# Designing a nanobody against a tail assembly chaperone

The target is a tail assembly chaperone: MADKPNVQLNLANLRKEVKKAEVLKMAVSGSKVITFPDIHAMESTKAEEIFAKLNQNSTNWTFIAKWLSAEDVQLLKAEKLSVIELEIVIKRALGYYEGVYGNAGEDTASAS

The starting binder is a nanobody, numbered sequentially along its chain: QVQLQESGGGLVQPGGSLRLSCAASGFKFQYFTMSWVRQAPGEGREWVSYIRAEDDRTYYADSVKGRFTIARDNVKNTLYLLMDSLKSDDTAVYYCARPRSPFRSRSRNEDRYVWGQGTQVTVSS

Predicted starting complex, target first:
């Protein structure tokens, strides 16, 4: 009896509780689409590496290269965004997910 | 290393004004929604104001609306709280707060934030 530990959590059941946000997609030139992955839905070690770029005051392209797929980074570079344009894109992409998760654990009906 | 340092507090008479500053370093300040939170003696923390990274949209608690103005300077990495028409009820330690994730900027859970040390504001006649 004492040889088998009690189990109070089941990972498979905890995974079923997770809700997925709709992933942000942005139209770019040539009818192509760039995906901004949901960092909170990634494997936690990868998410920590991406957040570390913000916490290390890294360059915008260092942060983007860690966040987006290599193919999508190249598509975004091909747009030849100005410094201001790239900052707006990053702010809107982060703001989209802030809108999804910013009120986590709260009912947003009274805020709308 | 993420750091937040508040300054600009002090003693002021009712009806007076103060400007609080929060110097931020060690992170990409422009991508984080930033908040001012105050705590009066014997009270819980009150969320006073925030300013969104995305579009600088602001929020104010009803208790300070029309009297306080939040602003940010992304070149100087500094958050401001301009306080006018101060009342005795505004006496508190004022904290600058940054969410640990840019996605969770409006949670009221204190563990989800990086906090400054605070600056004391005292309004007394």
């Amino acid at each position: 009896m004492a040889d088998k530990p009690n189990v109070q959590l089941n990972l498979a059941n905890l995974r079923k509780e997770v809700k997925k946000a709709e992933v942000l997609k942005m139209a770019v030139s040539g009818s192509k689409v760039i995906t901004f992955p949901d960092i909170h839905a990634m494997e936690s070690t990868k998410a920590e590496e991406i957040f570390a770029k913000l916490n290390q005051n890294s360059t915008n392209w260092t942060f983007i290269a860690k966040w987006l797929s290599a193919e999508d980074v190249q598509l975004l570079k091909a747009e030849k965004l100005s410094v201001i344009e790239l900052e707006i894109v990053i702010k809107r992409a982060l703001g989209y997910y802030e809108g999804v998760y910013g009120n986590a654990g709260e009912d947003t009906a009274s805020a709308s | 290393q993420v750091q937040l340092q508040e300054s600009g507090g002090g003693l002021v008479q009712p009806g007076g004004s103060l400007r609080l500053s929060c110097a931020a370093s060690g992170f990409k300040f422009q991508y984080f929604t930033m908040s001012w939170v105050r705590q009066a003696p014997g009270e819980g923390r009150e969320w006073v104001s925030y300013i969104r990274a995305e579009d600088d949209r602001t929020y104010y608690a009803d208790s300070v609306k029309g009297r306080f103005t939040i602003a940010r300077d992304n070149v100087k990495n500094t958050l401001y709280l301009l306080m006018d028409s101060l009342k005795s009820d505004d006496t508190a330690v004022y904290y600058c707060a940054r969410p640990r994730s840019p996605f969770r900027s409006r949670s009221r859970n204190e563990d989800r934030y990086v906090w400054g040390q605070g600056t004391q504001v005292t309004v007394s006649s």

Every structure and binding outcome here comes from prediction, and none from measurement.

## The CDR loops and the target's helices

Step 1 makes two replacements in the binder, Y to L at position 31 in CDR1 and S to G at position 107 in CDR3. Following them, predicted binding is reduced. Leucine keeps the tyrosine's contacts with target I90, K91 and L94, but loses E87 and the hydrogen bond to N60. Position 107 only grazes the target either way. The lost tyrosine contacts are a plausible cause, though the replacements come together and the pose shifts. The starting design remains the reference, the best design so far.

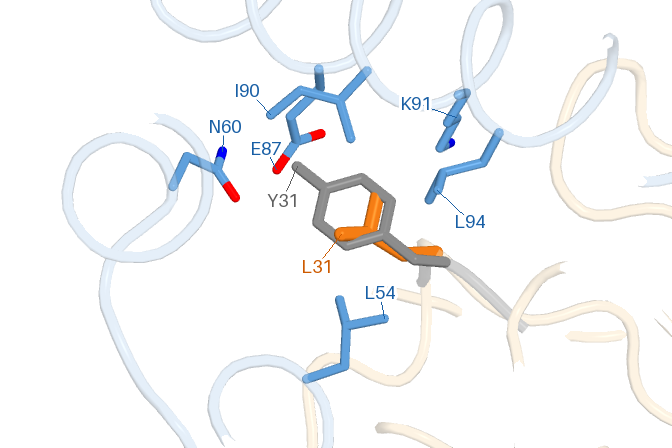
Y to L at position 31, with the old side chain gray, the new one orange and target residues including N60, E87 and L94 blue. These views use one predicted model apiece and draw its polar contacts as dashes; the text goes by what most predictions agree on, which may be fewer bonds.

Step 2 combines F to H at position 32 in CDR1 with R to T at position 106 in CDR3. Carrying both, the binder is expected to attach less firmly. Histidine hardly reaches target L54, where phenylalanine rested, and neutral threonine cannot keep arginine's salt bridge to target E98. Either loss could matter, and the pair is dropped.

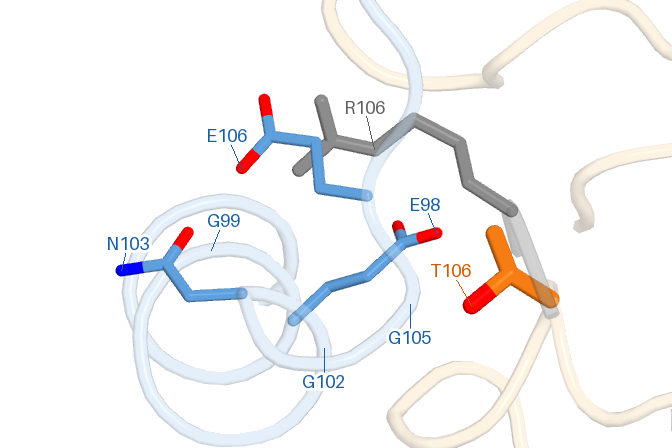
R to T at position 106, near target E98 and G102.

Step 3 pairs E to Q at position 54 in CDR2 with S to D at position 101 in CDR3. Scoring them suggests better binding. Binder Q54 stays against target G95 but gives up a salt bridge to R92, while binder D101 keeps the hydrogen bond to target H40. A carboxylate may suit that histidine better than a hydroxyl does, but neither replacement can be credited alone. Both enter the reference.

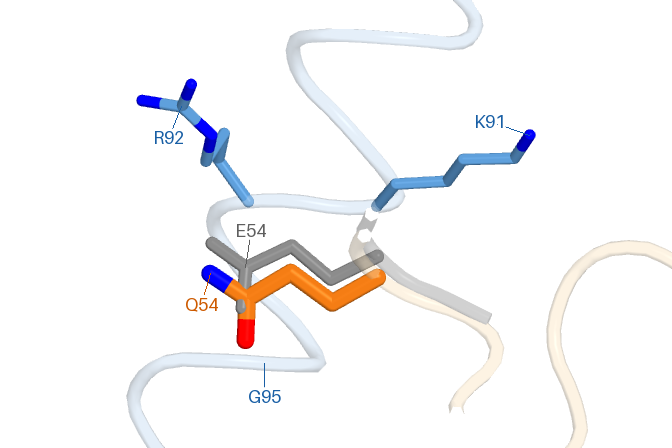
E to Q at position 54, near target K91, R92 and G95.

## CDR1 around target L54 and N60

Step 4 tries K to Q at position 28 and Q back to E at position 54. With these replacements, binding would probably be about the same. Binder Q28 keeps the backbone hydrogen bond to target L54 and adds hydrogen bonding at Q56 and S58, while binder E54 recovers the salt bridge to target R92. These extra polar contacts bring no clear net gain, and the reference stands.

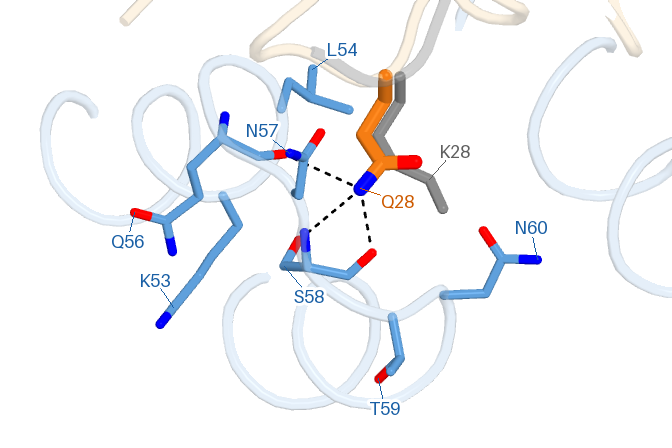
K to Q at position 28, near target L54, Q56 and S58.

Following Y to W at position 31 in step 5, modelled binding is reduced. Tryptophan covers the same target helix and also reaches target L54, but the hydrogen bond to N60 disappears. Leucine lacks that bond too, which suggests that the tyrosine hydroxyl matters. The reference keeps Y31.

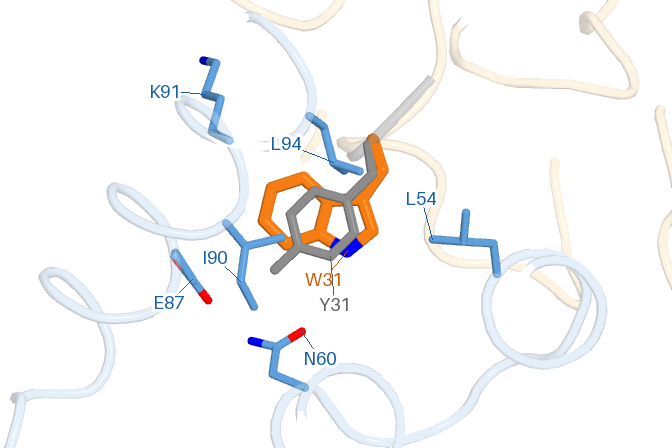
Y to W at position 31, near target L54, N60 and I90.

Step 6 makes F to V at position 32. Carrying it, the binder is predicted to attach with similar firmness. The smaller side chain no longer reaches target L54, but binder P102 gains contact with that leucine, perhaps compensating. The reference is unchanged.

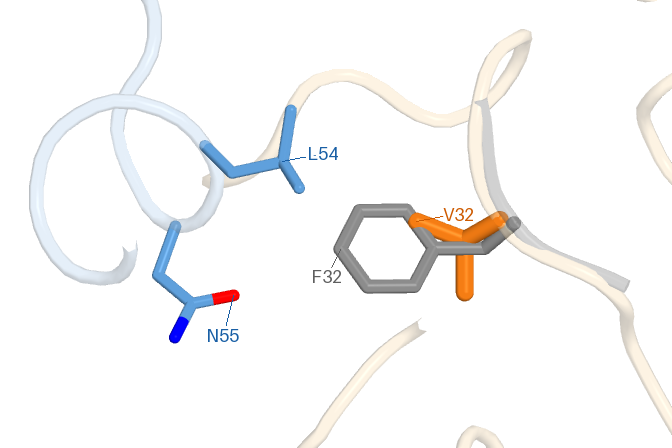
F to V at position 32, near target L54 and N55.

## CDR3 and the target's C-terminal region

In step 7, scoring S to R at position 107 suggests essentially unchanged binding. In the reference, this serine hydrogen-bonds to target E106, whereas arginine only brushes target A104 and T108. The pose shifts, bringing binder Y50 against target G105 and binder R104 against target Y101, which may offset the loss. Serine stays.

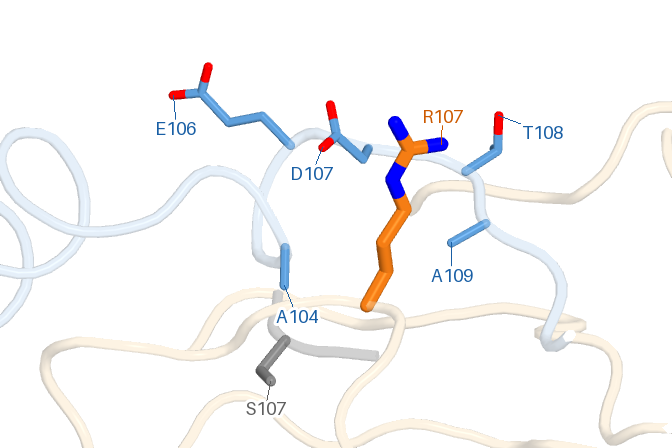
S to R at position 107, near target A104, E106 and T108.

Step 8 tries F to K at position 103, which would probably compromise binding. Phenylalanine lies against target I39, H40, L94, Y97 and Y101, and its backbone hydrogen-bonds to that of target G102. Lysine gains a salt bridge to target D38 but loses Y101 and the G102 bond. The new charge pair seems a poor exchange in these largely nonpolar surroundings, and the reference stands.

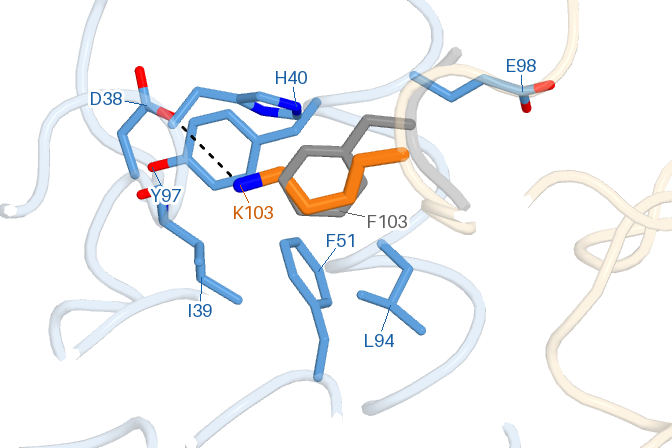
F to K at position 103, near target D38, H40 and Y97.

## CDR1 along target residues 54 to 60

Following F to I at position 32 in step 9, computed binding is essentially unaltered. As with valine, the residue loses its contact with target L54 and binder P102 gains one. The ring appears dispensable, but with nothing gained the reference keeps F32.

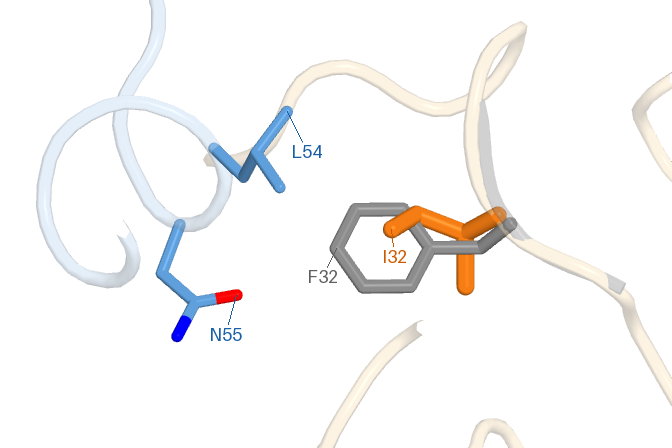
F to I at position 32, near target L54 and N55.

Step 10 makes K to M at position 28. Carrying it, the binder is expected to attach more firmly. The backbone bond and packing with target L54 persist. Methionine gives up the contact with target N57 and a hydrogen bond to the S58 backbone, and settles against S58 and N60, while binder Y31 gains contact with target L54. A flexible, uncharged chain may fit here because it costs less to shield from water than lysine. M28 joins the reference.

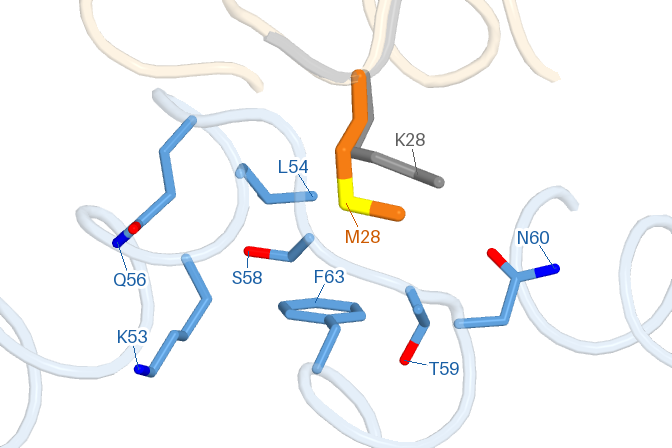
K to M at position 28, near target L54, S58 and N60.

In step 11, scoring F to L at position 27 suggests poorer binding. Phenylalanine rests on target N55, whereas leucine meets target T59 and makes a backbone hydrogen bond to N57. Next door, binder M28 loses its backbone bond to target L54. New contacts form elsewhere, but the ring may be what holds CDR1 in a favorable register. F27 stays.

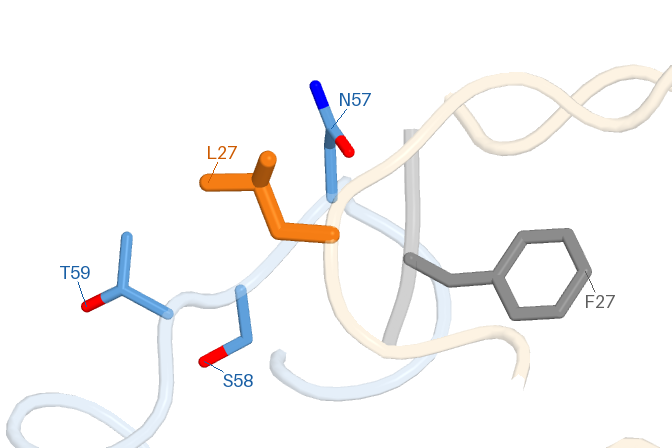
F to L at position 27, with the old binder laid onto the new pose, near target N57, S58 and T59.

## The loops facing both sides of the site

Step 12 tries S to Y at position 107 in CDR3. If it were adopted, binding would probably suffer. Tyrosine loses the hydrogen bond to target E106 and finds no lasting partner. Arginine loses that bond without penalty, so the likelier cause lies at binder F103, which here loses target Y101 and its backbone bond to G102. The reference keeps serine.

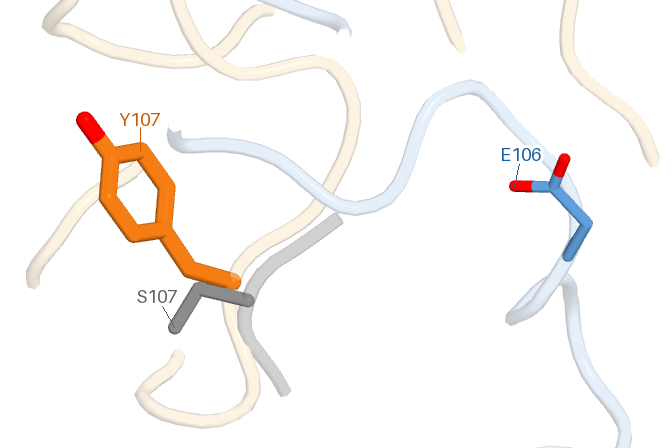
S to Y at position 107, with target E106.

Following Q to I at position 30 in step 13, predicted binding is about the same. This CDR1 glutamine only skims target N60, E87 and K91. Isoleucine sits more fully against the latter two, but binder Y31 loses contact with target E87, so the changes may cancel. The replacement is not kept.

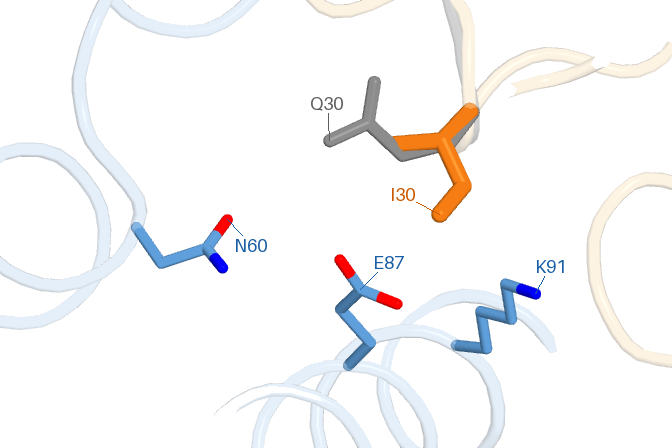
Q to I at position 30, near target N60, E87 and K91.

Step 14 makes F to A at position 103. Carrying it, the binder is predicted to attach more firmly. Alanine gives up target I39, H40 and L94 but keeps Y97, Y101 and the backbone bond to G102. Binder D101 now also nestles against target H40. Removing the ring may let CDR3 settle more comfortably, though the contacts do not fully explain the gain. A103 enters the reference.

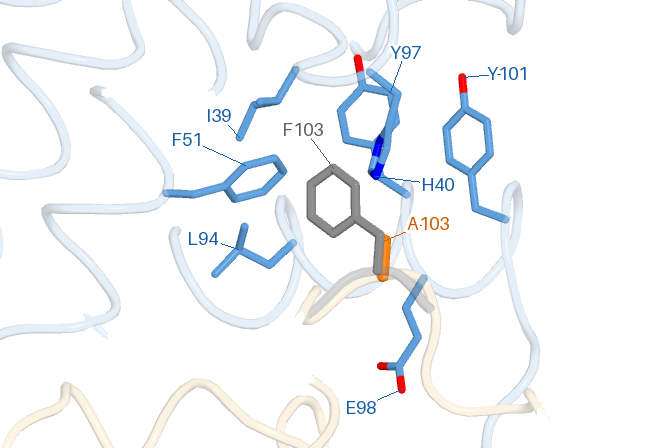
F to A at position 103, near target H40, Y97 and Y101.

Step 15 combines Y to I at position 50 in CDR2 with A to K at position 103. Scoring them suggests far poorer binding. Position 50 loses only a glancing contact with target E106. Lysine again reaches target D38 while losing Y101 and the G102 backbone bond, and binder T33 loses its hydrogen bond to target E98. The echo of step 8 points toward lysine, but isoleucine may share the blame. Neither is kept.

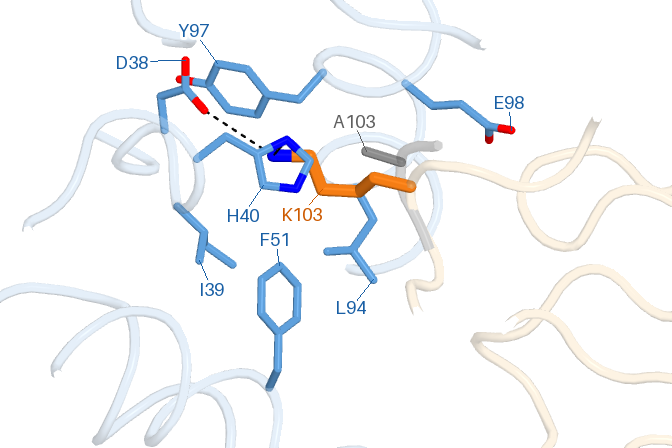
A to K at position 103, near target D38, H40, F51 and Y97.

Step 16 tries M to F at position 28, which would probably compromise binding. Phenylalanine retains target L54 and S58 but trades F63, which methionine touches in the current reference, for T59. Binder Y31 also loses contact with target L54. A rigid ring may fit this space less well than a flexible chain, and M28 stays.

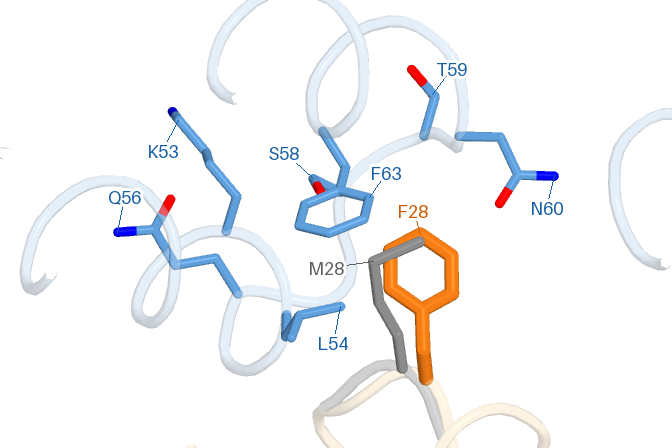
M to F at position 28, near target L54, T59 and F63.

## The interface as a whole

The best design overall comes from step 14. It carries M28, Q54, D101 and A103, and is predicted to bind far better than the start, with a confidently modelled interface.

Its sequence is: QVQLQESGGGLVQPGGSLRLSCAASGFMFQYFTMSWVRQAPGEGREWVSYIRAQDDRTYYADSVKGRFTIARDNVKNTLYLLMDSLKSDDTAVYYCARPRDPARSRSRNEDRYVWGQGTQVTVSS

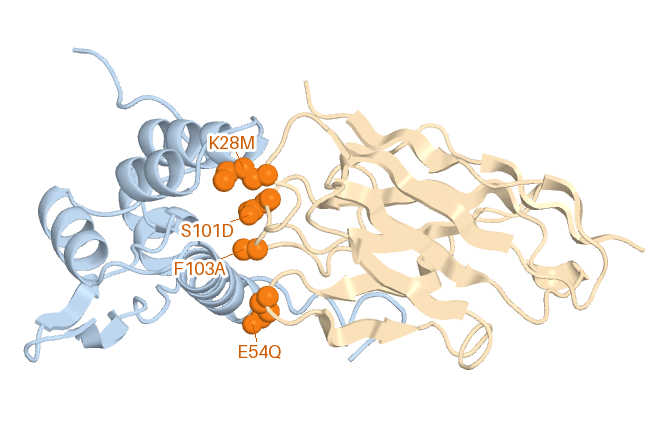
The final complex, with the target pale blue, the binder pale orange and the side chains that differ from the start as orange spheres.

In CDR1, the predictions favor an aromatic F27 against target N55 and a flexible, nonpolar M28 whose backbone bonds to target L54. They also favor Y31, whose ring covers target I90, K91 and L94 while it hydrogen-bonds to N60. Binder positions 30 and 32 are more permissive: both tolerate isoleucine, and 32 also takes valine.

In CDR3, they favor a small residue at position 103 that meets target Y97 and Y101 and keeps its backbone bond to G102. Binder D101 against target H40 is favored alongside Q54 in CDR2, although their separate effects are unresolved.

They disfavor lysine at binder position 103, tyrosine at 107, phenylalanine at 28, leucine at 27 and losing the tyrosine at 31. Against this target, preserving the backbone bonds to its L54 and G102 appears to matter more to predicted binding than adding bulk or salt bridges.